# Minibinder mutants against an Actinomycetes Rieske domain-containing protein

Target, a Rieske domain-containing protein from Actinomycetes: MTTAARAAGRTRHEVCPVGELPPGHMRLFTTGRRRILVAAFPGGEYRAMSDYCPHHGASLSQGQLERMWQAGPDGRHMPDPDRWVVVCPFHNYEIDARTGCPVVKLGRSRAATYDVAVEAGTVVLYI

Starting minibinder: GLYFLFRQPIEEQVEYLRENGFEKEIAVAYQYWQEAKQNGNEEIARYFKRIYRYIRFLKAFYQ

Predicted starting complex, target first:
């Protein structure tokens, strides 16, 4: 664990090797009572958030990580070039995969986010 | 279209599907899913497979 991370009161946790979490995939990490979703994006980007859906507490890691879909020029569905969502398994509720914010505001808290990095080929969380 | 529907409250989703026909919308989603598979568009196929499954769930629960 780095000196900066320890000074901020966070603990380093190894999640998995980079190769076990390819782009467009996510996985659940648990430590104690915390359930943390770790998502991978193209270009070696990773984000982490609470696994609890802010709508009804469903496990977001049991849903799907997708680009956010929108209408194309011909009315067909096409993915947003830049936005990704985690789709909740129960009601297709969409949570922005980088910010933890619901796409449609429901007046509720967002999913908490956490620092994640790649260190020596390993995906690591700072909680 | 259907993708805007799923950002609406569930009551509005169900009302739309009742008016337009659950079976019709299931068939449309299935067709797009198969088309995407044939074209090798895995991401699009995953999306329409999810939509297909969700409409079938709504039909089973709310019909």
């Amino acid at each position: 664990m780095t000196t900066a991370a320890r000074a901020a009161g966070r603990t380093r946790h190894e999640v998995c090797p980079v190769g076990e979490l390819p782009p467009g995939h996510m996985r659940l990490f648990t430590t104690g009572r915390r359930r943390i979703l770790v998502a991978a994006f193209p270009g070696g980007e990773y984000r982490a958030m609470s696994d609890y859906c802010p709508h009804h507490g469903a496990s977001l890691s049991q849903g799907q990580l997708e680009r956010m879909w929108q209408a194309g020029p011909d009315g067909r569905h096409m993915p947003d070039p830049d936005r990704w969502v985690v789709v909740c398994p129960f009601h297709n509720y969409e949570i922005d995969a980088r910010t933890g914010c619901p796409v449609v505001k429901l007046g509720r808290s967002r999913a908490a986010t956490y620092d994640v990095a790649v260190e020596a080929g390993t995906v690591v969380l700072y909680i | 279209g259907l993708y805007f529907l799923f950002r609406q409250p569930i009551e509005e989703q169900v009302e739309y599907l009742r008016e337009n026909g659950f079976e019709k919308e299931i068939a449309v989603a299935y067709q797009y899913w198969q088309e995407a598979k044939q074209n090798g568009n895995e991401e699009i196929a995953r999306y329409f497979k999810r939509i297909y499954r969700y409409i079938r769930f709504l039909k089973a629960f709310y019909q």

All structures and shifts in binding were predicted by computation, and none was checked by measurement.

## Helix 3 and the N-terminal region

The binder mutant p.Tyr47Trp was predicted to perform far worse than the starting design, the initial reference. Tyr47, on helix 3, had rested against target Trp69 and His77 and hydrogen-bonded to the histidine. The mutant had no reliable placement, perhaps because the bulkier indole could not reproduce that fit.

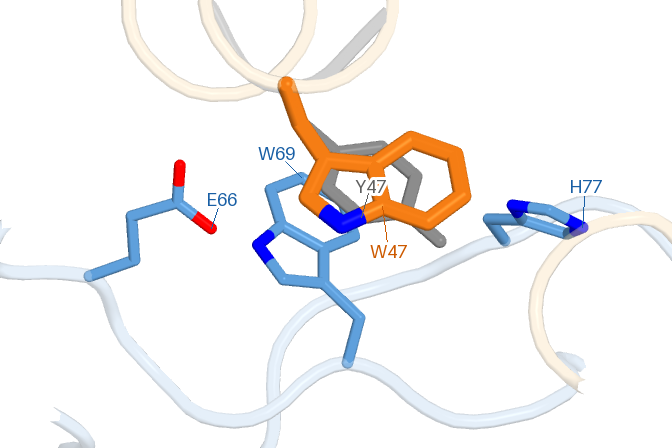
p.Tyr47Trp laid onto the earlier pose, with the old side chain gray, the new one orange, and target Glu66, Trp69 and His77 blue. The close-ups each come from a single predicted structure, whose polar contacts are dashed; the text goes by what most predictions agree on, which may be fewer bonds.

Together, p.Pro9Ser, p.Ile10Glu and p.Lys49Arg were predicted to be detrimental to binding. Binder Pro9 and Lys49 had made no lasting target contact, and Ile10, on helix 1, had only grazed target His91. These contacts did not explain why the binding mode became uncertain.

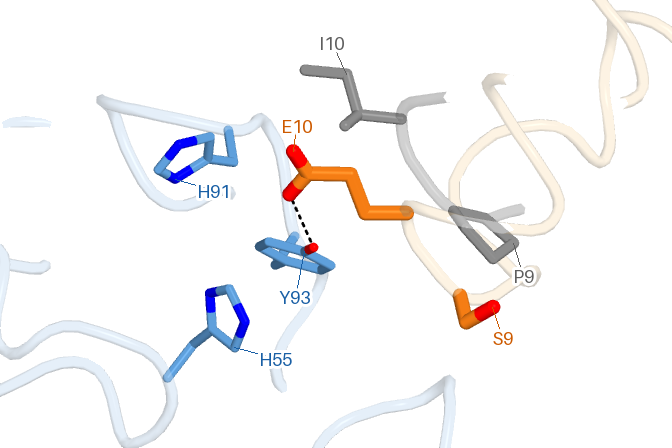
p.Ile10Glu and p.Pro9Ser, with target His55, His91 and Tyr93.

The mutant carrying p.Leu2Ile and p.Tyr54Thr was computationally classed as affinity-reducing. Binder Leu2 had merely brushed target His77, whereas Tyr54, on helix 3, had lain against target His91 and Asn92. No convincing complex emerged, with the lost ring the likelier, though unisolated, cause.

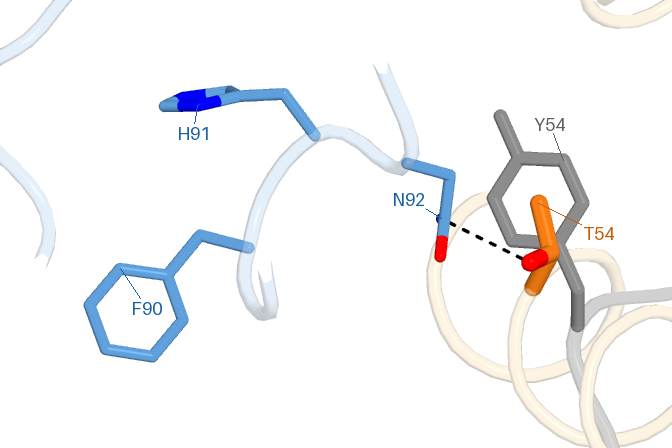
p.Tyr54Thr, with target Phe90, His91 and Asn92.

With p.Phe4Tyr and p.Phe48Tyr, predicted binding was stronger than that of the reference. Neither ring at binder loop position 4 held a steady contact. On helix 3, Tyr48 kept the packing against target His77 and added a hydrogen bond to its backbone, while binder Ile10 settled against target His91. The new bond plausibly helped, although the mutations were not separated. This mutant became the reference.

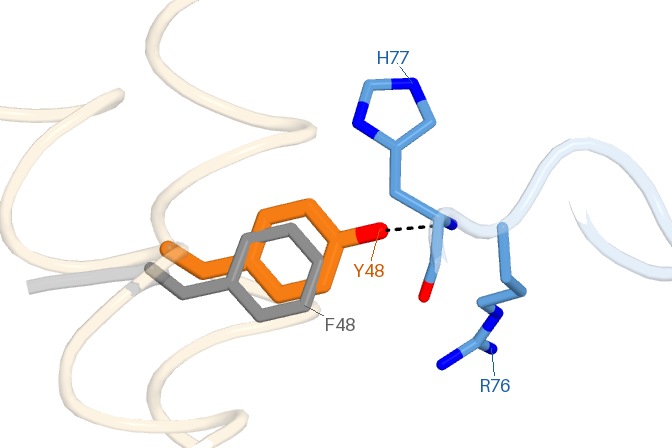
p.Phe48Tyr, with target Arg76 and His77.

## The salt bridges and neighboring tyrosines

Incorporating p.Tyr3Leu, p.Glu43Arg and p.Arg50Lys was expected to reduce affinity sharply. Binder Tyr3, in the N-terminal loop, had covered target Gln70, Ala71 and His77, with a backbone hydrogen bond to the last. On helix 3, Glu43 and Arg50 had formed salt bridges with target Arg67 and Glu66, respectively. The mutant could not be placed with confidence. Repulsion between its Arg43 and target Arg67 was one possible contributor.

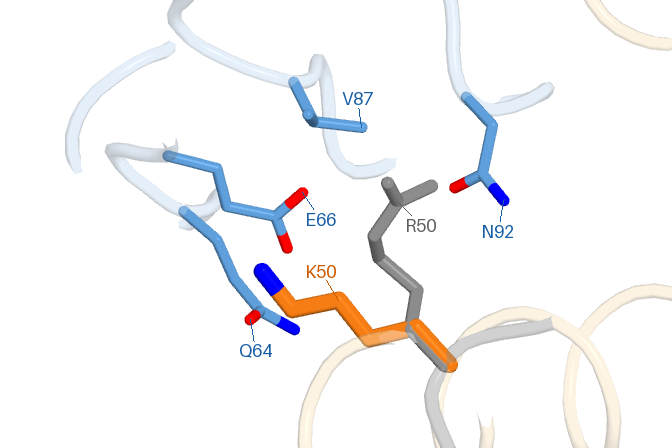
p.Arg50Lys laid onto the earlier pose, with target Gln64, Glu66, Val87 and Asn92.

In the model, p.Tyr32Asp with p.Tyr47Phe left the binder much worse at binding. Tyr32, on helix 2, had leaned on target Arg76, and aspartate offered a complementary charge but no broad ring. Binder Phe47 lacked the hydroxyl for bonding to target His77. Either loss could have accounted for the unresolved binding mode.

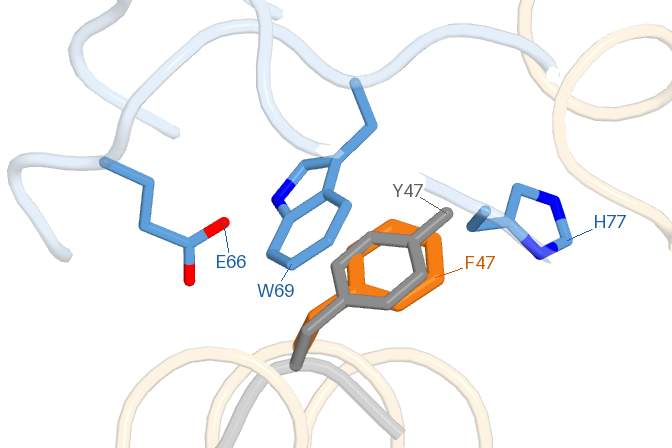
p.Tyr47Phe, with target Glu66, Trp69 and His77.

The mutant combining p.Tyr3Phe and p.Tyr47Leu was predicted to perform far below the reference. Binder position 3 stayed aromatic, but position 47 lost both the ring and the hydroxyl that had engaged target Trp69 and His77. No dependable complex was obtained, and the more drastic change at 47 seemed the stronger suspect.

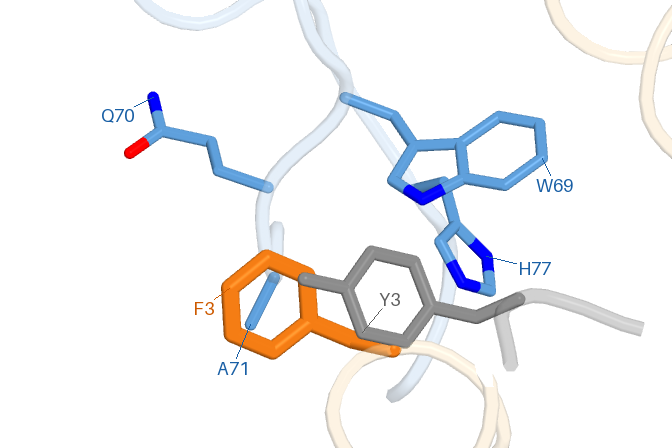
p.Tyr3Phe, with target Trp69, Gln70, Ala71 and His77.

Applied together, p.Arg7Val and p.Glu43Trp were predicted to be highly detrimental. From the binder's loop, Arg7 had hydrogen-bonded to the backbone of target Trp69, paired with target Glu94 and touched target Val104. Valine could supply neither polar interaction, and binder Trp43 could not form the salt bridge to target Arg67. The mutant found no clear seat, possibly through both losses.

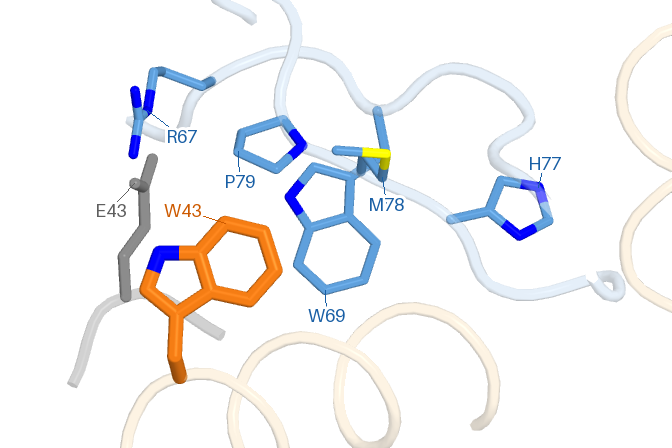
p.Glu43Trp, with target Arg67, Trp69, His77, Met78 and Pro79.

The pairing of p.Arg7Phe and p.Tyr54Ser was classed by prediction as strongly affinity-reducing. Phenylalanine offered bulk without the charge that had suited target Glu94. Serine removed binder Tyr54's ring, whose contacts in this reference included a hydrogen bond to the backbone of target His91. Placement was uncertain, and neither mutation was tested alone.

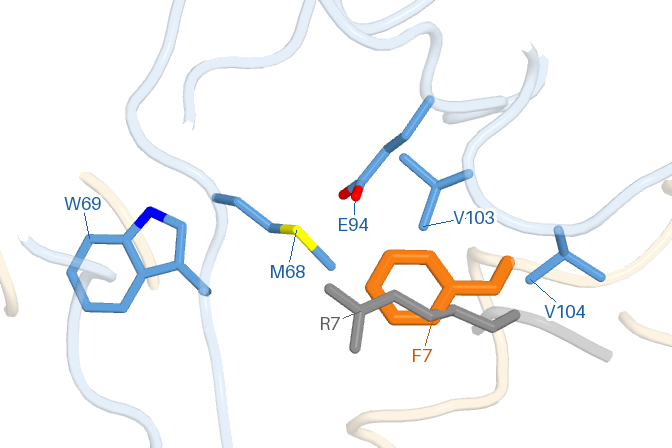
p.Arg7Phe, with target Met68, Trp69, Glu94, Val103 and Val104.

## The middle of helix 3

For p.Tyr54Asn alone, computed binding was weaker than that of the reference. Binder Asn54 still touched target Asn92 and gained a hydrogen bond to it, but lost both the packing and the backbone bond with target His91. The shorter amide apparently could not replace a ring spanning both residues.

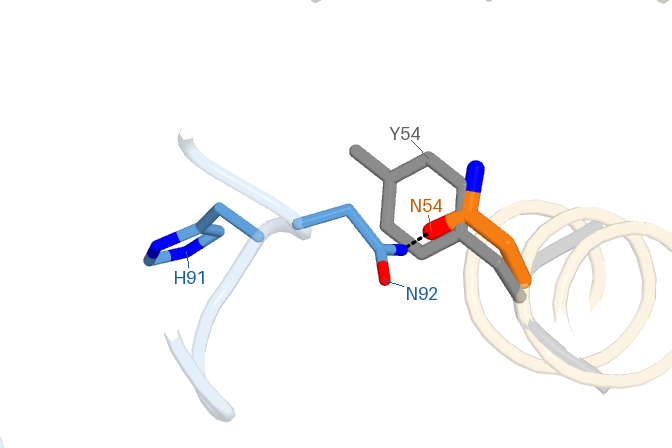
p.Tyr54Asn, with target His91 and Asn92.

Introducing p.Tyr48Ser was expected to lower affinity greatly. Binder Tyr48 had pressed against target His77 and bonded to its backbone, and without it no well-defined complex appeared. Serine kept a hydroxyl but presumably lacked the reach to use it, as well as the packing surface that phenylalanine had also provided.

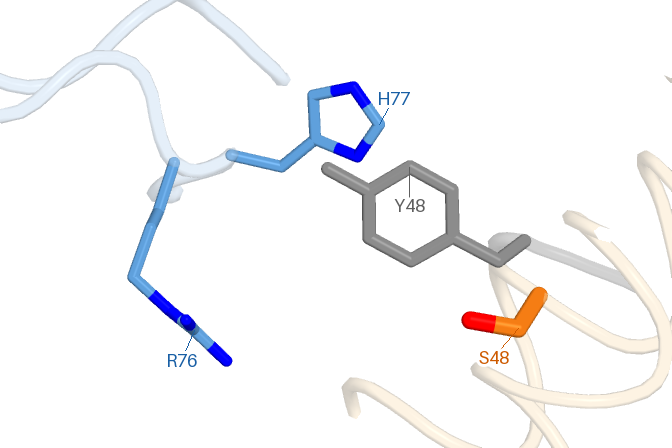
p.Tyr48Ser, with target Arg76 and His77.

As modelled, p.Arg50Val with p.Tyr54Asn made the binder far poorer at binding. Binder Arg50 had stretched across target Glu66 and Val87 while pairing with the glutamate's charge. Since p.Tyr54Asn alone had cost less and retained a defined complex, which this mutant lacked, the additional damage pointed to the loss of the long, positive arginine.

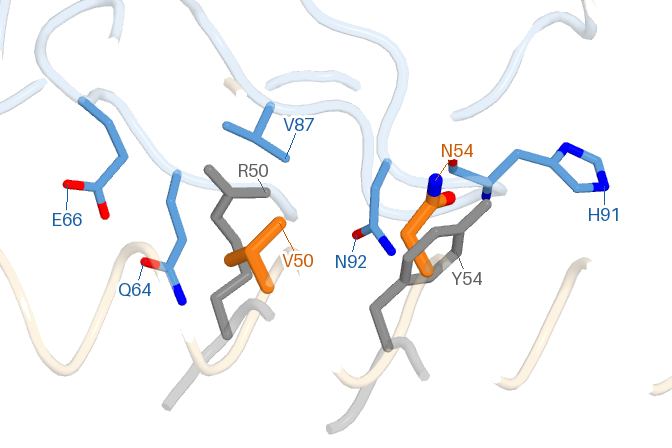
p.Arg50Val and p.Tyr54Asn, with target Gln64, Glu66, Val87, His91 and Asn92.

## Around target Trp69 and His77

The p.Tyr3Ile mutant was predicted to perform better than the reference. Binder Ile3 retained contact with target Gln70, Ala71 and His77 and added Trp69, although the backbone hydrogen bond to His77 disappeared. The branched side chain may have fitted these strands more snugly. This mutant became the reference.

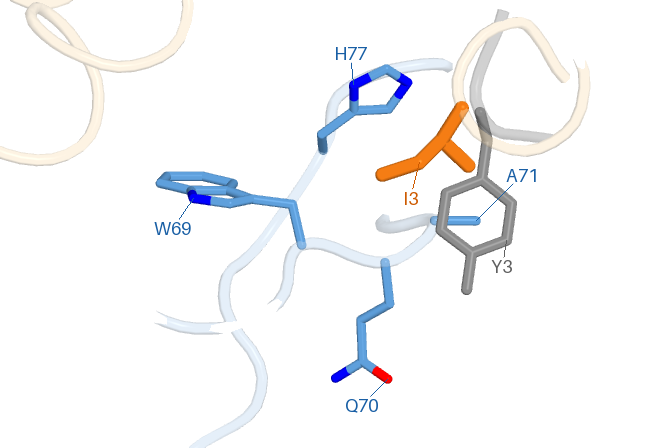
p.Tyr3Ile, with target Trp69, Gln70, Ala71 and His77.

Jointly, p.Ile3Gln, p.Tyr4Phe and p.Ile44Glu were predicted to be beneficial for binding. Binder Gln3 only skimmed target Ala71, while the restored Phe4 took over target Gln70, Ala71 and His77. Binder Phe6 also reached target His77, and binder Arg7 reached target Met68. On helix 3, Glu44 preserved isoleucine's contact with target Trp69 and added a salt bridge to target Arg76.

The rearranged loop and new charge pair seemingly outweighed two losses at target His91, the packing of binder Ile10 and the hydrogen bond from binder Tyr54. No single mutation could be credited, and all three were carried into the new reference.

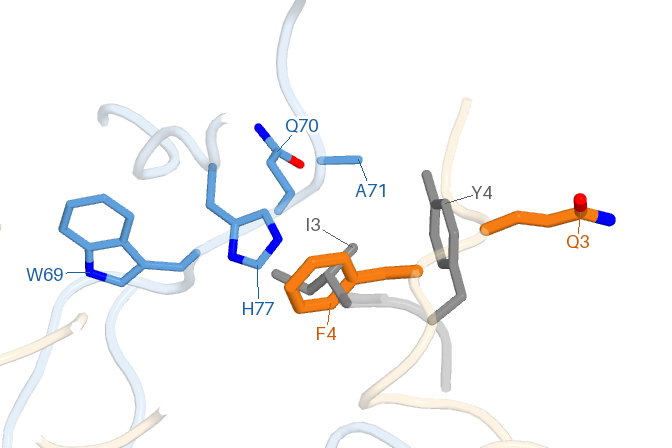
p.Tyr4Phe and p.Ile3Gln, with target Trp69, Gln70, Ala71 and His77.

The mutant with p.Glu35Met, p.Glu44Asp and p.Tyr47Phe was computationally classed as severely affinity-reducing. Binder Glu35, on helix 2, and Glu44 had both paired with target Arg76. Methionine removed one charge, aspartate shortened the other's reach, and phenylalanine gave up the hydrogen bond to target His77. Any of these might have left the mutant without a credible placement.

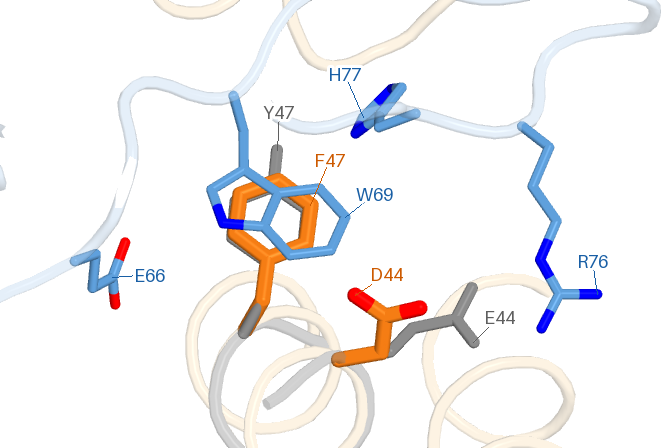
p.Tyr47Phe and p.Glu44Asp laid onto the earlier pose, with target Glu66, Trp69, Arg76 and His77.

With p.Glu43Phe, modelled binding was much weaker than that of the reference. The new ring touched target Arg67, Trp69, His77, Met78 and Pro79, but the salt bridge to Arg67 was gone. The loop contacts also shifted: binder Gln3 gained target Trp69, Ala71 and a hydrogen bond to the Gly75 backbone, while binder Phe4 lost target Gln70, and binder Phe4 and Phe6 both left target His77. Broader packing at position 43 apparently did not repay these losses.

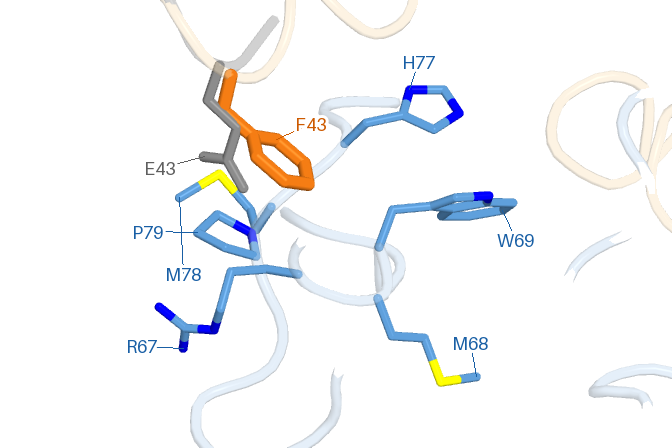
p.Glu43Phe, with the old binder laid onto the new pose beside target Arg67, Met68, Trp69, His77, Met78 and Pro79.

## The interface as a whole

The best design overall carried p.Tyr3Gln, p.Ile44Glu and p.Phe48Tyr relative to the start. It was predicted to bind far better than the start, with a confidently modelled interface.

Its sequence: GLQFLFRQPIEEQVEYLRENGFEKEIAVAYQYWQEAKQNGNEEEARYYKRIYRYIRFLKAFYQ

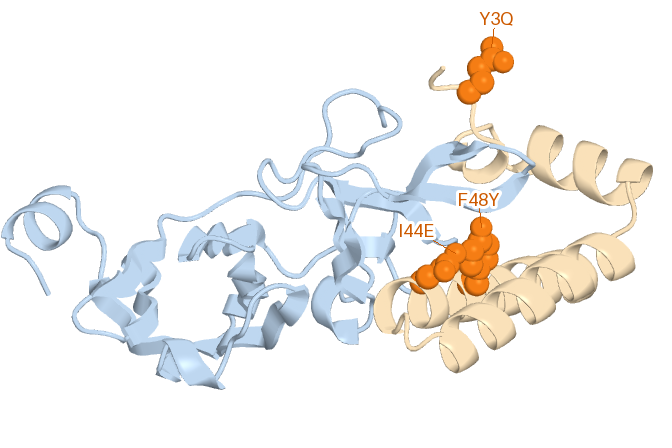
The final complex, with the target pale blue, the binder pale orange and the side chains that differ from the start as orange spheres.

The predictions favored tyrosines on helix 3: binder Tyr47 and Tyr48 to combine packing with hydrogen bonds at target His77, and binder Tyr54 to span target His91 and Asn92. In the binder's loop, they favored a hydrophobic side chain over target Gln70, Ala71 and His77, supplied by Ile3 or, in the best design, Phe4.

Around these rings, they favored complementary charges. Binder Glu43 faced target Arg67, binder Arg50 faced target Glu66, and binder Arg7 faced target Glu94, while binder Glu35, Glu44 and Tyr32 surrounded target Arg76. The evidence for binder positions 7, 32, 35 and 44 came only from combined mutations and was less certain.

The predictions argued against tryptophan at binder position 47, small polar residues at 48 or 54, and trading a salt bridge for a hydrophobic side chain, even one that touched more of the target.